# Shaping a nanobody against Atl1

The target is Atl1 from Frigoribacterium sp. CG_9.8, a nucleotide flippase from a family that recognizes alkylated DNA. The site combines an alanine-rich helix near the N-terminus with neighboring helices, proline-bearing loops and the C-terminal tail.

Target sequence: MLAVVEAIPPGRVVTYGDVAAAVGSHAARAVGQTLAHYGSELPWWRVIRASGHPAVDHESQALEQFRAESTPLIRSASGVFRVDLPAARWFP

Starting nanobody (VHH) sequence: QVQLQESGGGLVQPGGSLRLSCAASGDVSSIRAVGWYRQSPGKQRELVATITSRGYTYHVYSVKGRFTISRENAKNAWYLQMNSLKPEDTGVYYCHAVLREPRDSWGQGTQVTVSS

In silico complex, binder last:
Amino acid sequence: MLAVVEAIPPGRVVTYGDVAAAVGSHAARAVGQTLAHYGSELPWWRVIRASGHPAVDHESQALEQFRAESTPLIRSASGVFRVDLPAARWFP
Amino acid sequence: QVQLQESGGGLVQPGGSLRLSCAASGDVSSIRAVGWYRQSPGKQRELVATITSRGYTYHVYSVKGRFTISRENAKNAWYLQMNSLKPEDTGVYYCHAVLREPRDSWGQGTQVTVSS
């Protein structure tokens, strides 16, 4: 699991399901628990929900990283953002 | 900044072997992971294998068992050992480094041609 997450290029993202699939039998929930455990040691913002939204309660921290990496984003008129998943998705 | 230089590409017959090398210079301590990608004519660049700074590896399914990524810590070099080569492995192979900073680095590529 750690190798796949560490290898995600800047400006690219995967879903929790993508990571789980790449490492075999791990459930997407187990991926989230592992990311929470390692915290800032991993590029956690590059792993997102299938909807394009980053980890709950970390949206502004993720946005800072996405801007620094020029990650493709979709913004609504209300200012809410999500990642443009088709444009940013990395396939391990 | 990190700069990457690939070498070891060439022409080889089906079933043959090649070893690609990637040498890194600059701020090599910032590297999180190094990967090999390949680009066949008319296709997008695709991941082949990756190795983290801690030595954990991942190989895509199409090369698992045939290719092995490895690292030489003392030389700041990474290798892709390619065995049992097939014509479909033909392409330009790129070394890629993911850095702790919000940047990555690509090599210039080395041609691998598998043909009788």

All structures and outcomes here are computed, and none has been confirmed by experiment. Numbering runs sequentially along each chain, without an antibody scheme. Each trial makes a mutation in the template, meaning the best binder so far, and is compared with it.

## CDR3 and CDR2 around the N-terminal helix

Is V98R worth synthesizing for tighter binding? No, it is predicted to bind far worse. In CDR3, the binder's V98 rests against target A7, whereas the arginine variant has no reliable placement. A long, charged side chain probably fits poorly where valine meets a small nonpolar surface.

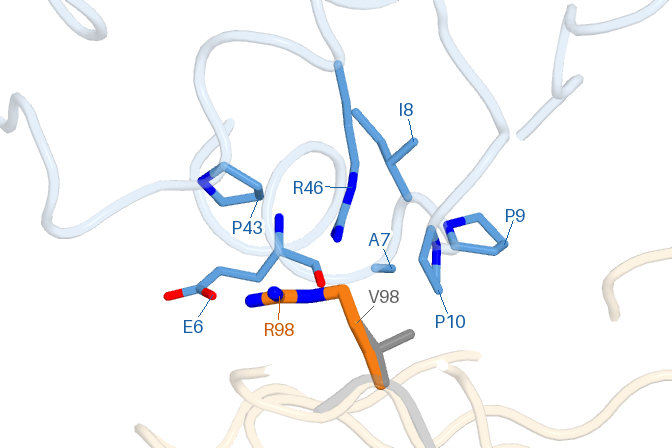
V98R overlaid on the template's pose, with the old side chain gray, the new one orange and target residues, including A7 and P9, blue. In every panel, a dashed line is a polar contact in that particular model; the text follows the consensus of the predictions, so the two can differ.

What happens to binding with T52P? It is expected to get much weaker. The binder's T52, in CDR2, touches target A3 and E6, and with proline the docking becomes uncertain. Proline removes a hydroxyl and constrains the backbone, either of which could spoil a close fit against the helix.

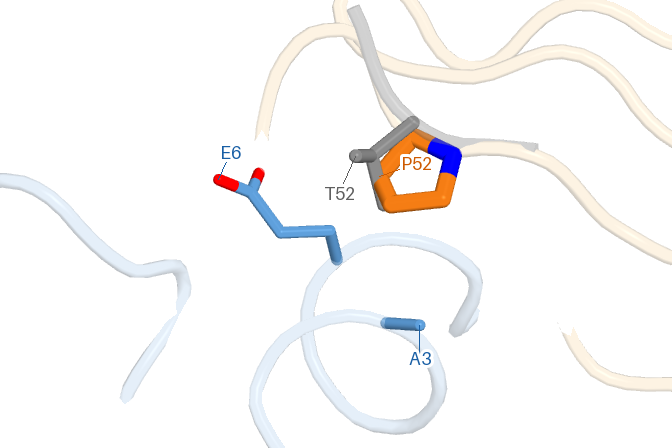
T52P overlaid on the template's pose, beside target A3 and E6.

How does Y58N affect affinity? Predicted affinity decreases. The binder's Y58 lies against target V4 and P92, linking helix and tail. The variant yields no trustworthy complex, plausibly because small, polar asparagine cannot cover these nonpolar residues as a ring does.

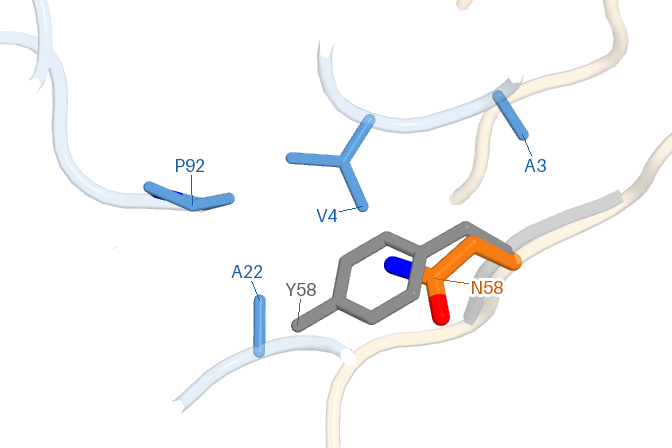
Y58N on the template's pose, near target V4, A22 and P92.

What does Y58D do to affinity? It lowers it sharply in the prediction. The same ring is taken away from target V4 and P92, and again no dependable binding mode emerges. Aspartate may add the cost of burying a charge to the loss of aromatic packing.

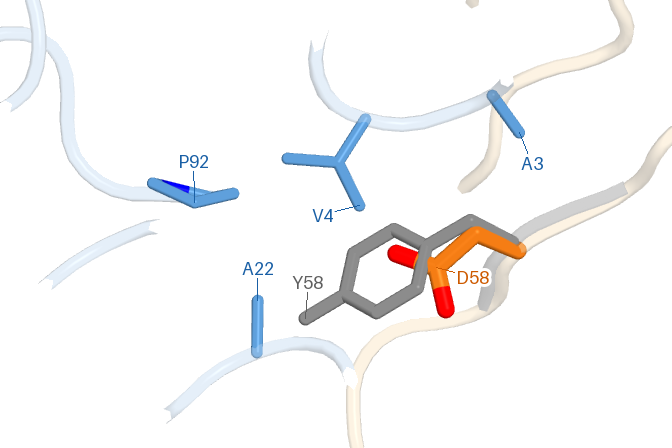
Y58D on the template's pose, near target V4, A22 and P92.

## CDR3 at the proline loop and neighboring helices

Should P102H be avoided? No, it boosts predicted binding. The binder's P102 touches target A68 and E69. Histidine keeps those contacts, reaches target W45 and Q65, and hydrogen bonds to Q65 and E69. Its compact, polar ring appears to suit a patch offering both aromatic surface and hydrogen-bond partners. P102H is carried forward into the template.

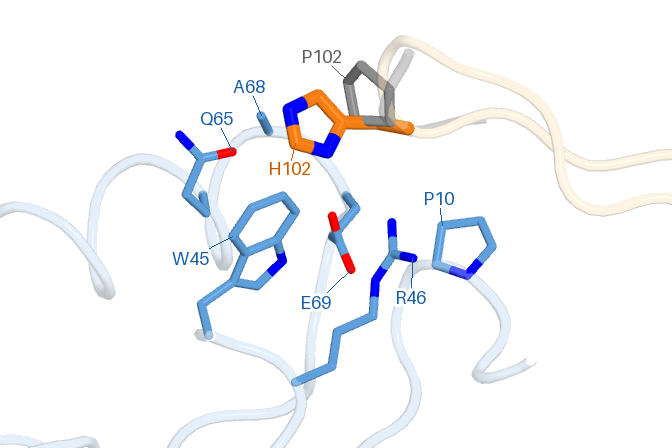
P102H with target W45, Q65, A68 and E69.

Tighter or looser binding after D104S? Much looser, as modelled. The binder's D104 sits against target P10, while the serine variant cannot be placed with confidence. Serine is shorter and uncharged, but a contact with proline does not explain why aspartate should matter so much.

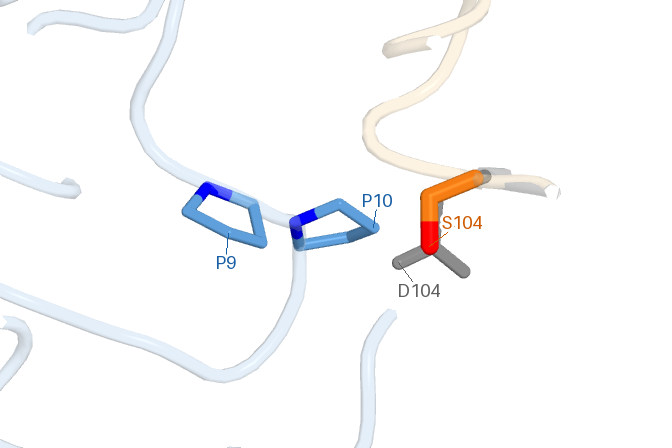
D104S overlaid on the template's pose, beside target P9 and P10.

Is H96Y worth making for a stronger grip? No, its computed binding is far worse. The binder's H96 leans on target P9, and the tyrosine variant finds no convincing position. Aromatic rings often pair well with proline, so the trouble may be tyrosine's extra length.

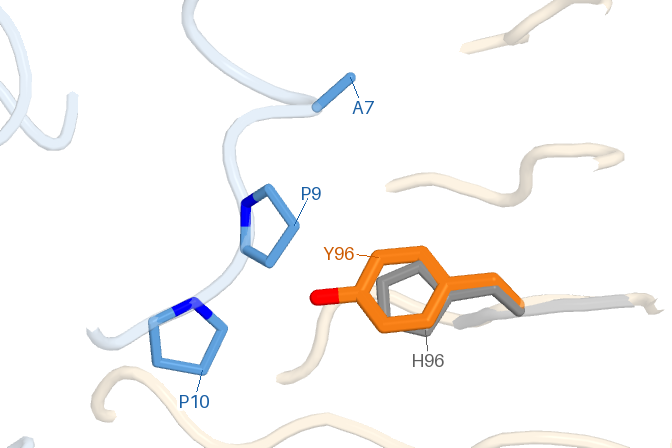
H96Y on the template's pose, near target A7, P9 and P10.

## The CDR2 face

What happens to binding if we choose R54I? It is predicted to weaken greatly. The binder's R54 only grazes target E41, yet with isoleucine the whole docking is uncertain. So faint a contact hardly explains the loss, though longer-range attraction between arginine and glutamate may contribute.

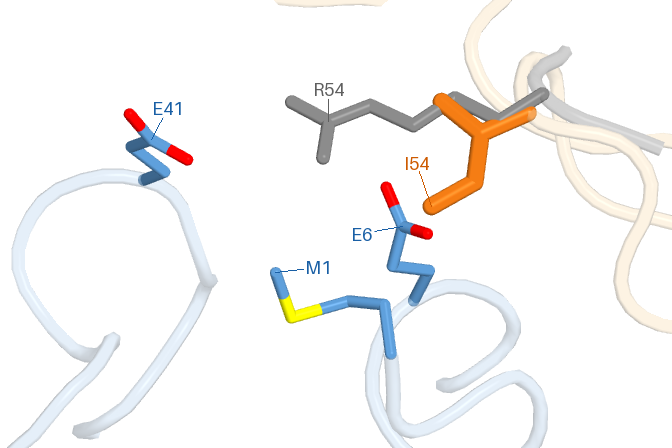
R54I on the template's pose, near target M1, E6 and E41.

What is the effect of T50F on affinity? Modelled affinity falls steeply. The binder's T50 touches target A7, and phenylalanine extends this to target V4 and W90. Elsewhere, however, the binder's H102 leaves target Q65 and A68, giving up its hydrogen bond to Q65. It instead meets target L42 and P43 and makes a backbone hydrogen bond with R46. The bulky ring seems to gain local contact by disturbing a better arrangement at CDR3.

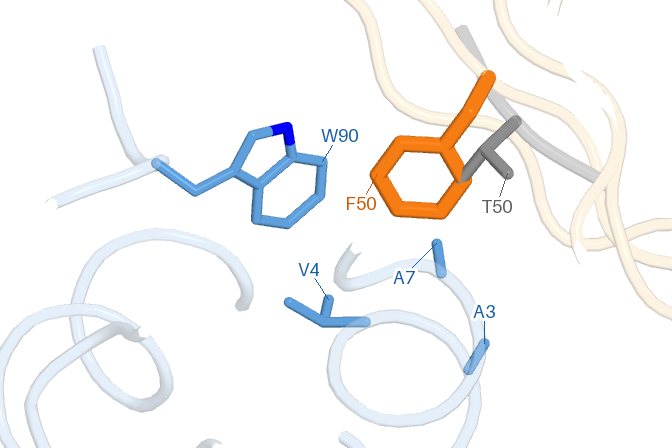
T50F with target A3, V4, A7 and W90.

What does Y58N do to affinity now that the template carries P102H? It lowers the predicted affinity greatly. Here the binder's Y58 rests on target A22 and P92, and asparagine again leaves no reliable complex. The added CDR3 contacts apparently cannot make up for losing the ring.

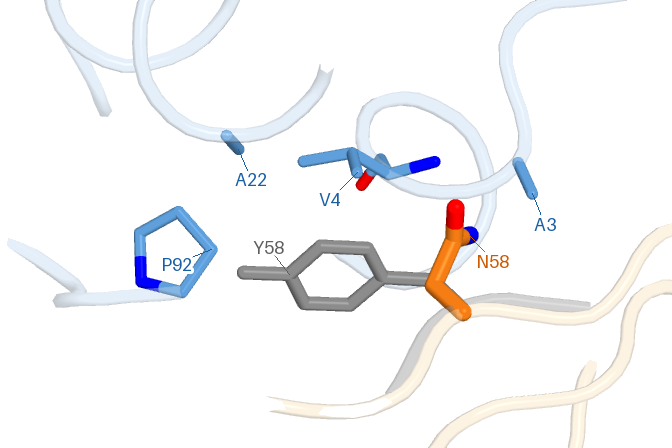
Y58N on the template's pose, beside target A3, V4, A22 and P92.

Should T52L be avoided? Yes, binding is expected to drop a long way. The binder's T52 contacts target A3 in this template, and the leucine variant has no settled placement. Although leucine could suit alanine chemically, there is probably too little room for it.

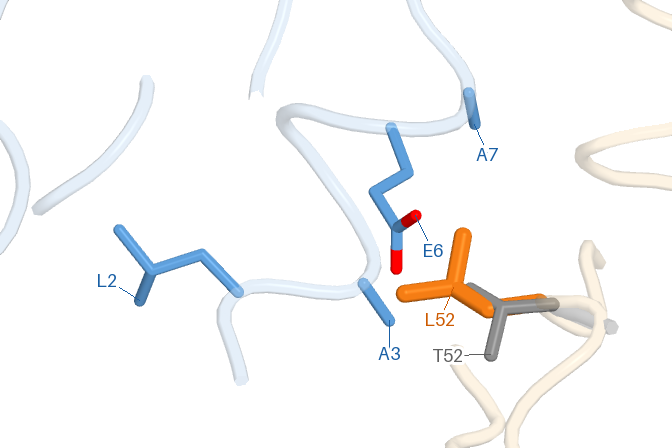
T52L on the template's pose, near target A3, E6 and A7.

## Along CDR3

Is binding tighter or looser after D104T? Far looser, by the prediction. Threonine replaces the binder's aspartate beside target P10, and no credible docking results. As with serine, a hydroxyl seems a poor substitute for the carboxylate.

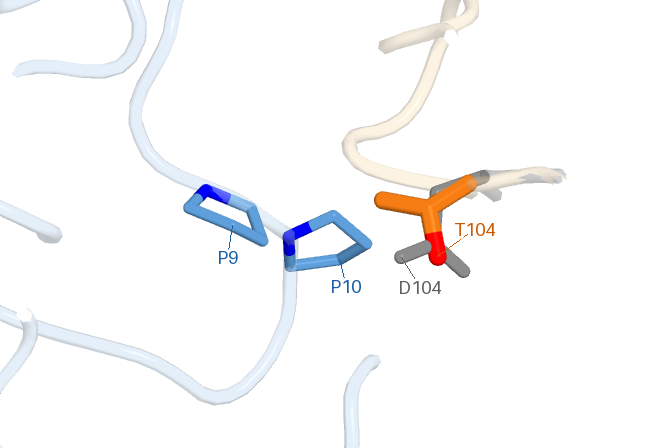
D104T overlaid on the template's pose, beside target P9 and P10.

Is D104L worth synthesizing to tighten binding? No, it is modelled as binding much worse. Leucine could in principle take over aspartate's packing against target P10, but the variant's placement is unreliable. With polar and nonpolar replacements both losing, the binder may depend on the charge or shape of D104.

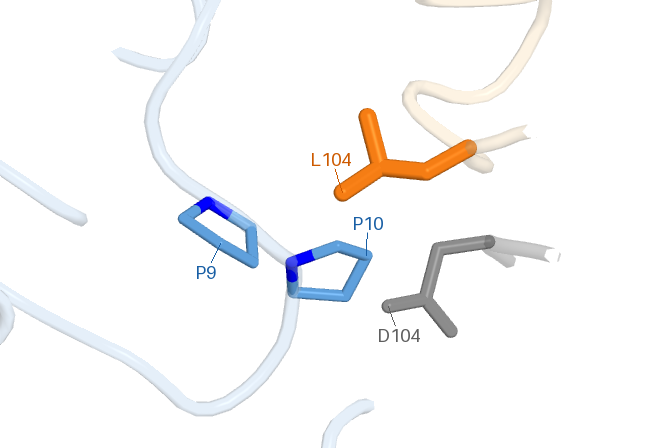
D104L with target P9 and P10.

What becomes of binding with H102W? It gets much weaker in the computation. Tryptophan retains contact with target W45 but abandons Q65, A68 and E69, along with histidine's hydrogen bonds. It lies instead against target E6, E41, L42 and P43, with a backbone hydrogen bond to R46. T50F causes a similar shift, which suggests that the original polar contacts are worth more than this alternative surface.

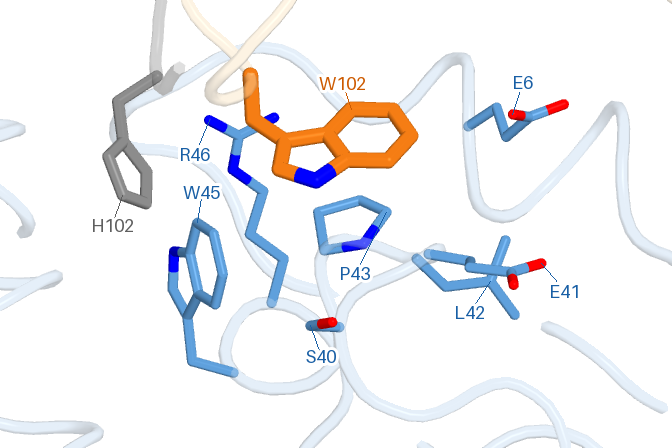
H102W, with the template overlaid on the new pose, near target E41, L42, P43, W45 and R46.

## CDR1 and the adjoining CDR2 loop

How does R32D change affinity? Predicted affinity decreases sharply. In CDR1, the binder's R32 forms a salt bridge with target E6, while the aspartate variant has no clear binding mode. Reversing the charge probably turns attraction into repulsion, with target E41 also nearby.

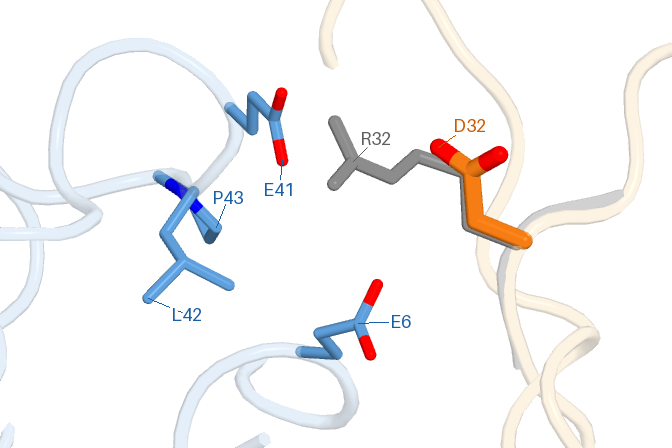
R32D on the template's pose, near target E6, E41 and P43.

What does T52E do to affinity for the target? It is expected to lower it greatly. The binder's threonine sits against target A3, and with glutamate the complex is poorly defined. A longer, acidic side chain may crowd the helix and repel target E6. Together with proline and leucine, this points to a snug position suited to threonine.

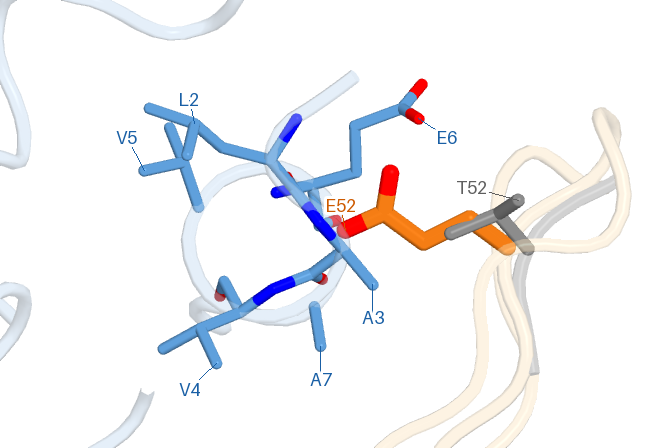
T52E on the template's pose, beside target A3, E6 and A7.

Is R54F one to avoid? Yes, computed binding drops heavily. The binder's marginal contact from R54 to target E41 gives way to an uncertain docking. The contacts again say little, but both phenylalanine and isoleucine remove a positive charge near an acidic residue, which may be the common cause.

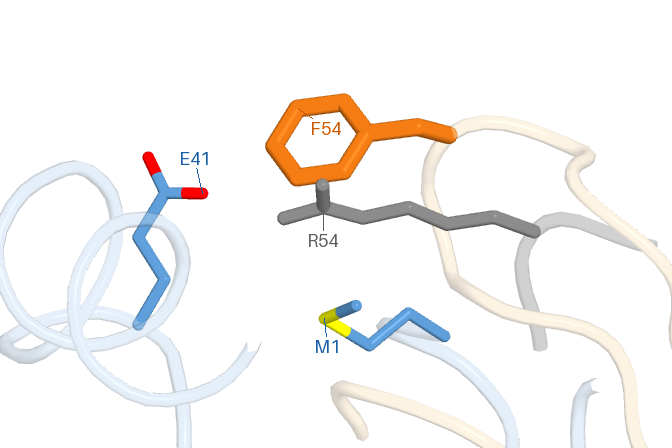
R54F with target M1 and E41.

Tighter or looser binding after V28I? Tighter, according to the prediction. Neither valine nor isoleucine at this CDR1 position keeps a consistent contact with the target. The gains appear elsewhere: binder A33 meets target E6, binder T50 meets target A3, and binder Y56 meets target L2. The slightly larger side chain may adjust how the loops sit, though the contacts do not show how. V28I joins the template.

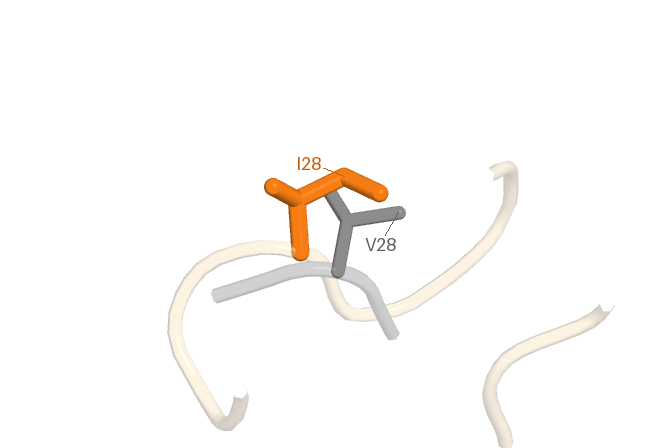
V28I, with no target residue close enough to be drawn.

## The whole interface

The best design overall is V28I+P102H. It is predicted to bind far better than the starting nanobody, and its interface is modelled with confidence.

Final sequence: QVQLQESGGGLVQPGGSLRLSCAASGDISSIRAVGWYRQSPGKQRELVATITSRGYTYHVYSVKGRFTISRENAKNAWYLQMNSLKPEDTGVYYCHAVLREHRDSWGQGTQVTVSS

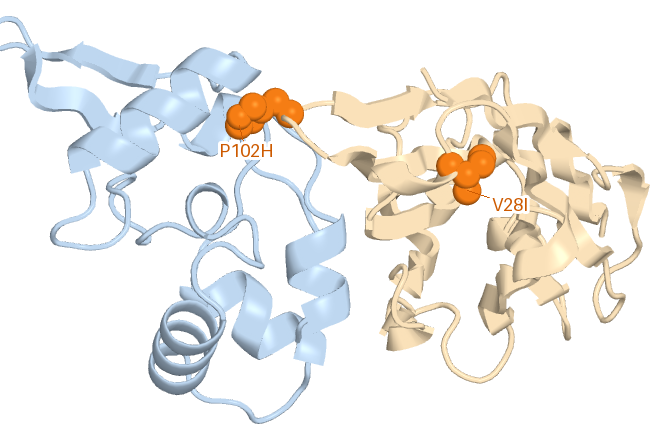
The final complex, with the target pale blue, the binder pale orange and the V28I+P102H side chains as orange spheres.

What does this target want from a binder? Against its N-terminal helix, the predictions favor compact side chains: binder A33, T50, T52 and V98. At the target's tail they favor aromatic and nonpolar cover. Binder Y58 spans target V4, A22 and P92, while the untested framework residues Y37 and L47 meet target W90.

The predictions also favor positive charge opposite the acidic patch. In the final design, binder R32 forms a salt bridge with target E6, and binder R54 with target E41. In CDR3 they favor H96 and D104 beside target P9 and P10, and H102 hydrogen bonding to target Q65 and E69. Isoleucine at binder position 28 appears to help indirectly.

The binder changes they disfavor are extra bulk at 50, 52, 96 or 98, proline at 52, tryptophan at 102 and small polar residues at 58. They also argue against removing the native charges at 32, 54 and 104, even where the visible contact looks slight.